# Minibinder design against an Actinomycetes head decoration protein

Target, a head decoration protein from Actinomycetes (possibly one domain of it): MTDISVVSTGYQVENRSWLISAHGTDPGTNPSVVLDLSKFTAGTHFPNGFIPSGIALGKVTATGLYGPYDNTATDGRETAAGHLFSTLGVRTGQTKVGGALVVHGFIRESKLPFTIDTAGKTDLKSSIIYS

Starting design, a 65-residue minibinder: SRYELMMRQQMYRELQMIYMRLQRRFMELMQSGQGSPQEMEEIMEDMEDVQKMMMKAQRRIMELQ

Predicted complex (target, then binder):
């Protein structure tokens, strides 16, 4: 059975259908990360106030914080580091939010909220299998 | 690398376990009559996806040997 969990918070429902994992869904095996919300675009990444689980993340080298994976970046986010485990709410004025990073597991590529290109998948191919 | 080979072999075994759990769940729902047609179809789709991932893992294992 895939790790599909449904959590209702108002009209937001968690959709983790992108993740098939006996290991990637265990909170103790997903490293904690802090997202730099200045690297996200509200209208693209959280138009409903939530960053969806499954978005690929890259680490900003200078700060150690995480932003959306972007193969064209030059700040470290050009290397995919993993996928966000849980949908995160973003409050007005918030600059950072904590999350968990899936670094090992089995992912349904077609169910991801944002596509990951071949370069990003190659960055993670030793630890993640995409369908 | 030798480390990557071991990791892929472990991933293959994990996928085998997931597949077996899906098969067991499918059989349980059939026997109990409590599975909806939609739930049964979702399990079958999950099993197909797991099989595809097992094939990818096996292919990579062969490349690393």
């Amino acid at each position: 059975m895939t790790d599909i969990s449904v959590v209702s918070t108002g009209y937001q429902v968690e959709n983790r259908s992108w993740l098939i994992s006996a290991h990637g869904t265990d909170p103790g095996t997903n490293p904690s990360v802090v997202l730099d919300l200045s690297k996200f675009t509200a209208g693209t990444h959280f138009p409903n106030g939530f960053i969806p689980s499954g978005i690929a993340l890259g680490k900003v080298t200078a700060t150690g914080l995480y932003g959306p994976y972007d193969n064209t970046a030059t700040d470290g986010r050009e290397t995919a580091a993993g996928h966000l485990f849980s949908t995160l709410g973003v409050r007005t004025g918030q600059t950072k939010v904590g999350g968990a990073l899936v670094v090992h597991g089995f992912i349904r590529e077609s169910k991801l909220p944002f596509t990951i290109d071949t370069a990003g998948k190659t960055d993670l191919k030793s630890s993640i299998i995409y369908s | 690398s030798r480390y990557e080979l071991m990791m892929r072999q472990q991933m293959y075994r994990e996928l085998q376990m997931i597949y077996m759990r899906l098969q067991r769940r499918f059989m349980e729902l059939m026997q109990s009559g409590q599975g909806s047609p939609q739930e049964m179809e979702e399990i079958m789709e999950d099993m197909e996806d797991v099989q595809k991932m097992m094939m990818k893992a096996q292919r990579r294992i062969m490349e690393l040997q």

The site centred on target strands carrying Phe106 and Ile129, bordered by loops that included Ile20 to Ala22, Arg108 and Lys125 to Ser127. Binder helix 1 laid Met11, Glu14, Leu15 and Ile18 against target Phe106. Binder helix 2 placed Val50, Met53 and Lys56 on the same hydrophobic surface, while its Asp46 and Asp49 formed salt bridges with target Arg108. All structures and binding effects described here came from computation rather than measurement.

## The face around target Phe106

The first variant was Met11His/Leu15Phe/Lys56Leu. Binder Met11 had rested on target Phe106 and Ser127 to Ile129, and Leu15 on Phe106. Binder Lys56 had lain against target Ile129 and hydrogen-bonded to the Tyr130 backbone. The modelled interface deteriorated, and the binder could not be placed reliably. A polar histidine or a bulky phenylalanine may have fitted this surface poorly, but their effects were not separated.

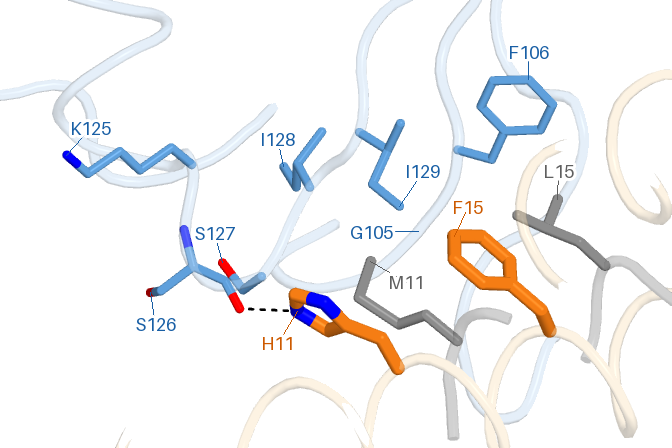
Met11His and Leu15Phe near target Phe106 and Ile129, with old side chains in gray, new ones in orange and target residues in blue. Each close-up shows one of several predicted models, with close polar atoms joined by dashes; the description keeps to bonds found in a majority of the models.

Glu4Met/Ile18Leu/Lys56Arg altered binder Glu4, which had no lasting contact, Ile18, which touched target Ala22 and Phe106, and again Lys56. The result was a predicted loss against the starting design. No dependable pose emerged to show which change was responsible.

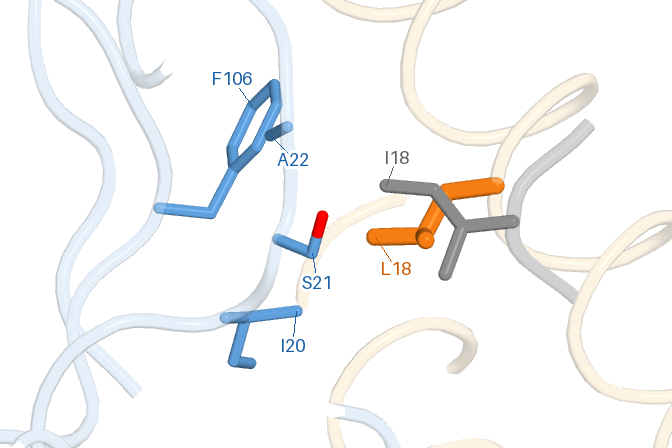
Ile18Leu beside target Ile20, Ser21, Ala22 and Phe106.

Met7Leu/Leu15Ser replaced a methionine that grazed target His104 and Ser126, and the leucine on target Phe106. The modelled interface deteriorated, leaving the binding mode uncertain. Small, polar serine plausibly left the aromatic ring less covered, though Met7Leu may also have contributed.

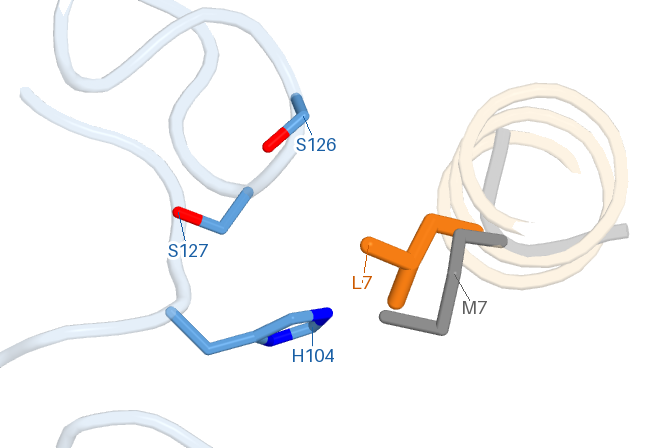
Met7Leu near target His104, Ser126 and Ser127, with the variant laid onto the earlier design's pose.

In Glu14Phe/Leu15Met/Ala57Lys, two binder residues on target Phe106 changed along with an alanine that brushed target Ile129. A predicted loss followed, so the starting design remained the best design so far. Crowding by the larger side chains was possible, but there was no trustworthy pose to confirm it.

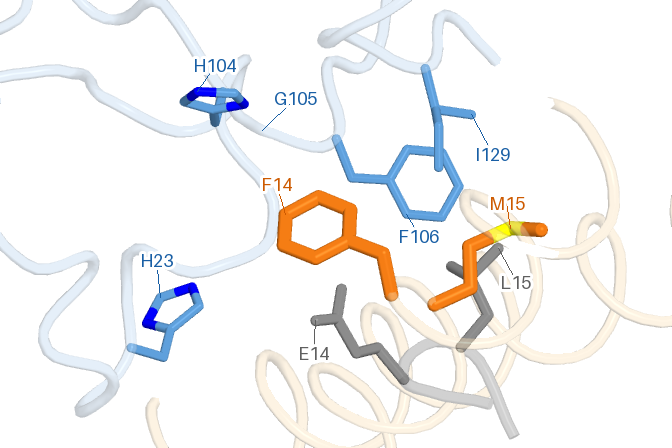
Glu14Phe and Leu15Met near target His104, Phe106 and Ile129.

## The rim near target His23, Arg108 and Lys125

Arg21Gln/Arg60Met removed two positive charges from the binder. Arg21 had made no consistent contact, and Arg60 had sat close to the similarly charged target Lys125. The modelled interface improved, and both changes were carried forward. Binder Gln21 now lay against target His23, while Met60 had no regular partner. Relief of charge repulsion, the added contact, or both could account for the gain.

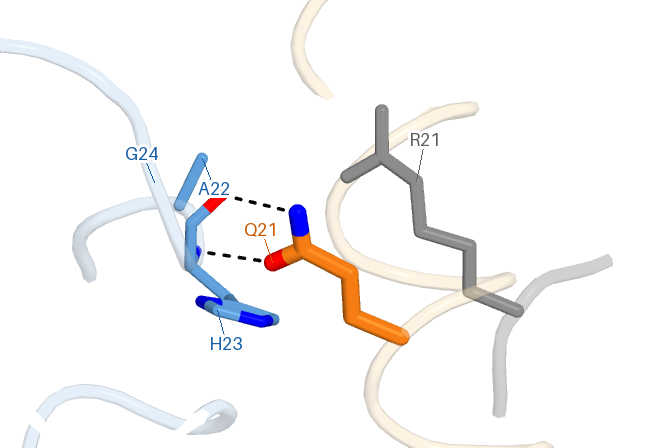
Arg21Gln beside target Ala22, His23 and Gly24.

On that new background, Leu15Phe/Gln21His/Asp46Glu changed the binder's contacts with target Phe106 and His23 and one of its salt bridges to Arg108. The predicted loss was large, with no reliable placement of the binder. Leu15Phe had now appeared in two losing variants, which suggested, without proving, that a rigid ring fitted poorly there.

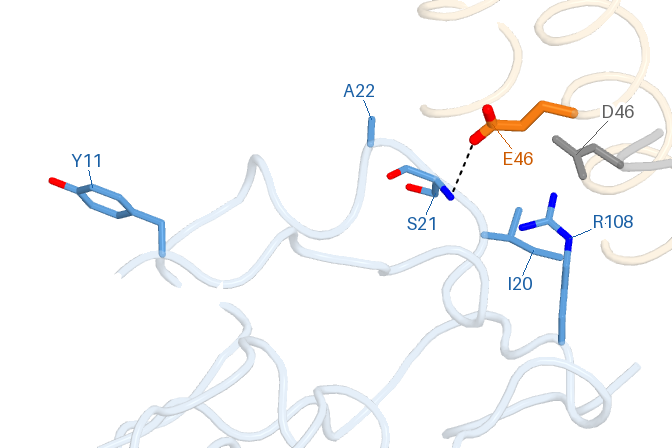
Asp46Glu with target Tyr11, Ile20 and Arg108.

Leu15Gln/Leu22Tyr/Asp46Tyr replaced the leucine on target Phe106, another leucine without a stable contact, and an aspartate paired with target Arg108. The modelled interface deteriorated sharply, and its geometry was unresolved. A polar amide on the hydrophobic patch and the removal of an acid beside the arginine were both plausible costs.

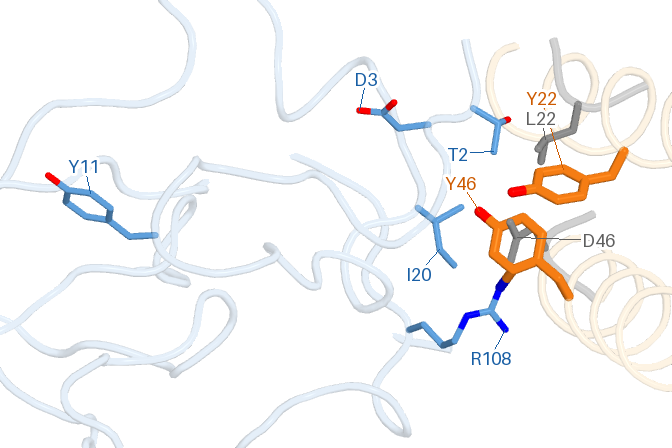
Asp46Tyr and Leu22Tyr near target Tyr11, Ile20 and Arg108.

## The binder loop and the edges of the site

Ser36Thr changed a residue in the binder's loop that had no steady contact with the target. The modelled interface was essentially unchanged, and the change was not kept. Threonine found no partner either, so its extra methyl group probably lay too far away to matter.

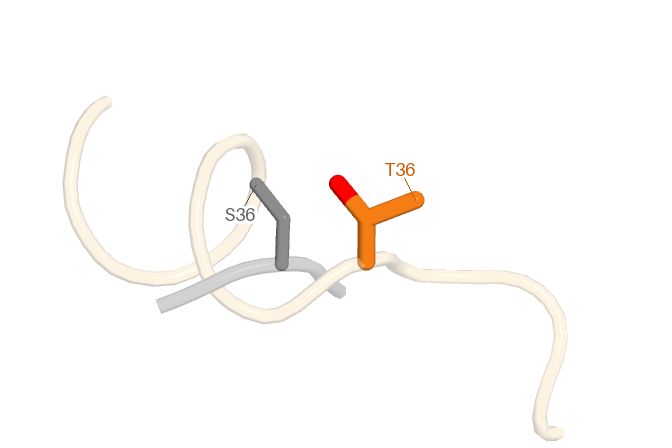
Ser36Thr, with no target residue close enough to be drawn.

Next came Gln21His/Leu22Phe/Lys56Glu. Binder Gln21 had touched target His23, Leu22 had been largely free, and Lys56 had engaged target Ile129 and the Tyr130 backbone. There was no clear predicted gain or loss, and the variant was set aside. Binder His21 met target Ala22 and His23, Phe22 skimmed Ser21, and Glu14 gained a contact with His104. Binder Glu56 stayed on target Ile129 but lost the hydrogen bond, a cost the added packing may have offset.

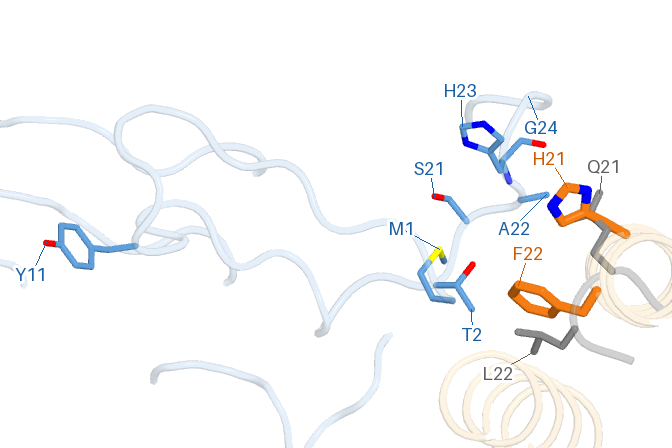
Gln21His and Leu22Phe near target Ser21, Ala22 and His23.

## The strand surface and its border at target Ile20 and Arg108

Met11Phe changed only the binder methionine lying across target Phe106 and the stretch around Ile129. It produced a predicted loss, and no convincing pose was found. Since both side chains are hydrophobic, the likely problem was shape: methionine can bend along a surface where a flat ring cannot.

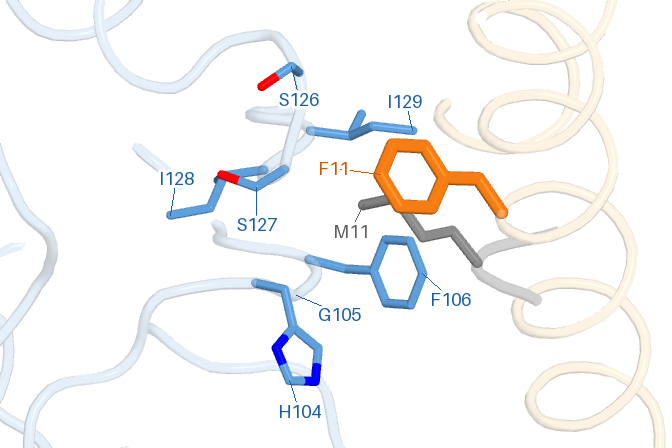
Met11Phe among target Phe106, Ser127, Ile128 and Ile129.

Asp49Glu/Met53Leu altered binder helix 2. Asp49 had paired with target Arg108 and touched Ser131, while Met53 had spanned target Ile20, Phe106, Ile107 and Ile129 to Ser131. The modelled interface held about level, and neither change was adopted. Binder Leu53 reached only target Ile129 and Ser131. However, binder Glu49 kept the salt bridge, packed against target Arg108 and hydrogen-bonded to Ser131, and binder Met60 settled on target Ile129. These additions may have compensated for leucine's shorter reach.

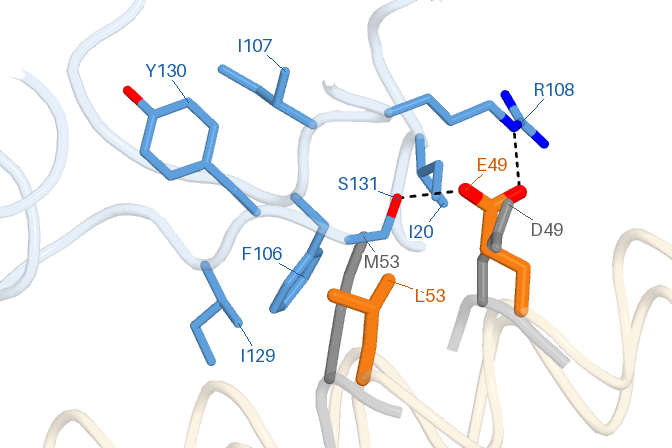
Met53Leu and Asp49Glu with target Phe106, Arg108, Ile129 and Ser131.

Met17Gly/Asp46Glu/Val50Ile replaced a methionine that just reached target His23, an aspartate bridged to target Arg108, and a valine on target Ile20. The predicted gain was large, making this the best design so far.

Binder Gly17 had no lasting contact, Ile50 stayed on target Ile20, and Glu46 lay against Ile20 and Arg108 in place of the former salt bridge. Binder Asp49 and Met53 also gained packing on target Arg108, and Lys56 added a hydrogen bond to the Ser131 backbone. An extra carbon at each of positions 46 and 50 may have filled this edge more snugly, although none of the three changes was tested alone. Asp46Glu had also been part of a large predicted loss, which showed how little a combined result can say about one member.

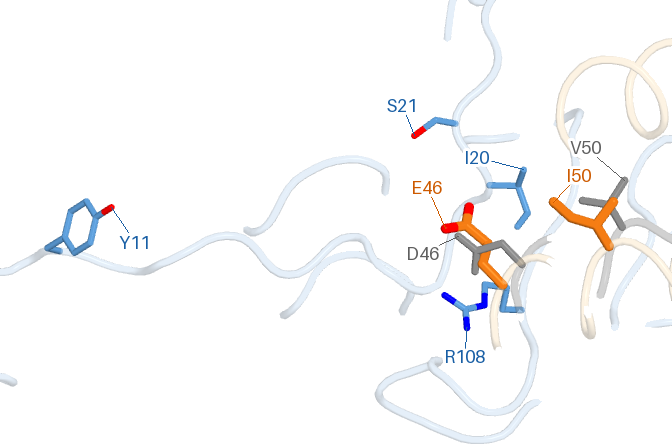
Asp46Glu and Val50Ile beside target Ile20 and Arg108.

Met53His was made on this design, where binder Met53 touched target Ile20, Phe106 to Arg108 and Ile129 to Ser131. The modelled interface deteriorated severely, and the binder had no well-defined position. A rigid, polar ring probably could neither follow this mostly hydrophobic surface nor satisfy its hydrogen-bonding groups there.

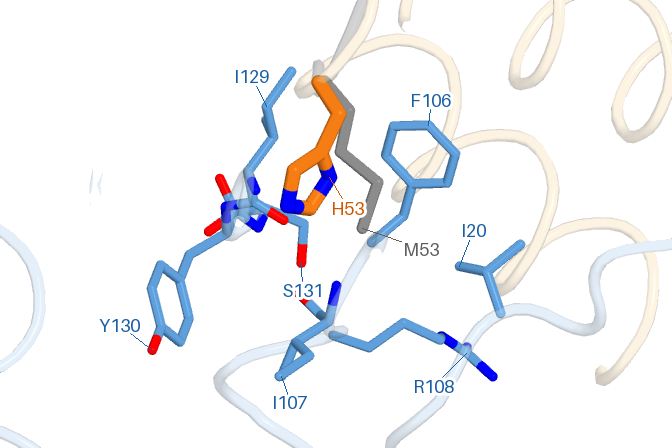
Met53His near target Ile20, Phe106 and Ile129, with the variant laid onto the earlier design's pose.

Leu15Val shortened a binder side chain resting on target Phe106. This single change brought a large predicted loss. Valine still touched Phe106, so the contacts alone did not explain it. Its shorter reach or its lower preference for helices may have mattered. Every other replacement of Leu15 had also appeared in a losing variant, consistent with a need for leucine's particular shape, though those came with other changes.

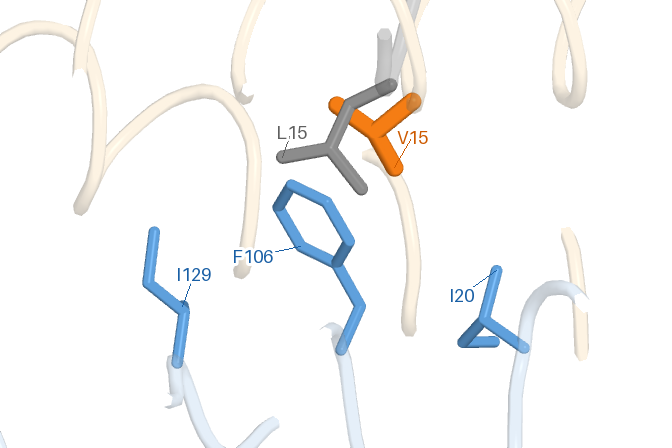
Leu15Val beside target Ile20, Phe106 and Ile129.

Gln10Ser/Glu46Gln/Met53Gly involved a binder glutamine without a regular partner, the glutamate on target Ile20 and Arg108, and the central methionine of helix 2. The modelled interface deteriorated greatly, and the binder shifted. The new residues made only glancing contacts: Ser10 with target His23, Gln46 with Ile20 and Arg108, and Gly53 with Phe106 and Ile129.

Binder Met11 left target Phe106 and Ser127 and met Gly105, and binder Glu14 also lost Phe106. Binder Met7 reached target His104 and Arg8 bonded to the Ser126 backbone, without making up the difference. Glycine at position 53 likely emptied the centre of the interface and loosened the helix, though the other changes may have added to the loss.

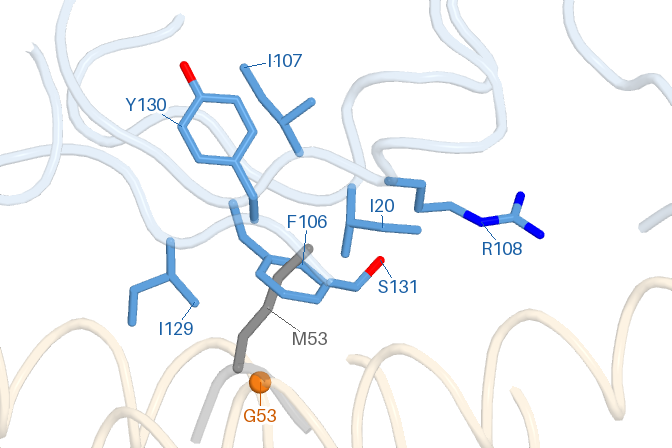
Met53Gly with target Ile20, Phe106, Arg108 and Ile129.

## Binder helix 1 and the flanking target loops

Arg8Tyr replaced a binder arginine that hydrogen-bonded to the backbone of target Lys125 and leaned on Ser126. The modelled interface neither improved nor deteriorated appreciably, so arginine stayed. Tyrosine kept the hydrogen bond without the Ser126 contact, suggesting that a positive charge was not required here.

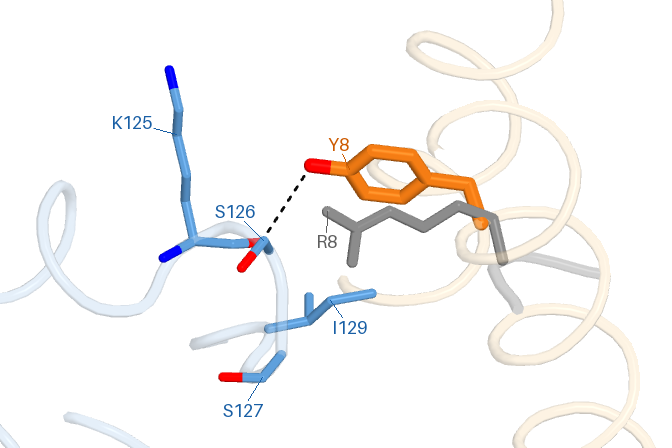
Arg8Tyr near target Lys125, Ser126 and Ser127.

Ile18Phe enlarged a binder residue that, in the best design so far, touched target Ile20 and Phe106. It gave a predicted gain and was kept. The ring retained both contacts and extended to target Ser21 and Ala22. Unlike position 11, this position apparently had room for an aromatic side chain, which could cover more of the neighbouring loop.

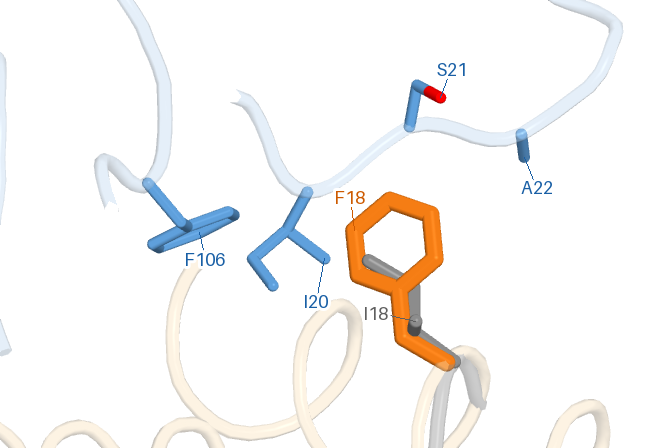
Ile18Phe with target Ile20, Ser21, Ala22 and Phe106, with the old binder laid onto the new pose.

## The interface as a whole

The best design overall carried Met17Gly/Ile18Phe/Arg21Gln/Asp46Glu/Val50Ile/Arg60Met. It showed a large predicted gain over the start, and its interface was modelled with confidence.

Final sequence: SRYELMMRQQMYRELQGFYMQLQRRFMELMQSGQGSPQEMEEIMEEMEDIQKMMMKAQRMIMELQ

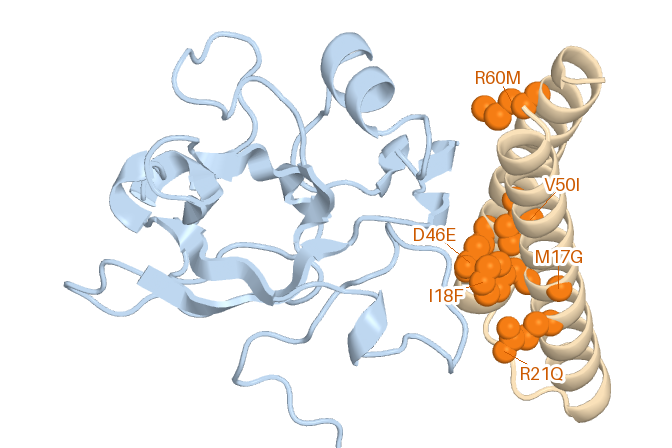
The whole final complex, with the target in pale blue, the binder in pale orange and side chains that differ from the start as orange spheres.

The predictions favored closely fitted hydrophobic cover over target Ile20, Phe106 and Ile129. On the binder, that meant flexible methionines at 11 and 53, leucine at 15 and phenylalanine at 18, with Glu14 also resting on target Phe106. Isoleucine at 50 and glutamate at 46 were favored as part of a set with Gly17.

Around this core, the favored design paired binder Asp49 with target Arg108 and binder Glu45 with target Lys111, while binder Arg8 and Lys56 hydrogen-bonded to the target backbone. These outer positions appeared more forgiving: tyrosine was tolerated at 8, as was glutamate at 49 or 56 alongside other changes. Neutral residues at 21 and 60 were jointly preferred to arginines, possibly in part because of nearby target Lys125.

The clearest things to avoid, according to the predictions, were phenylalanine at binder position 11, even a modest shortening of Leu15, and histidine or probably glycine in place of Met53.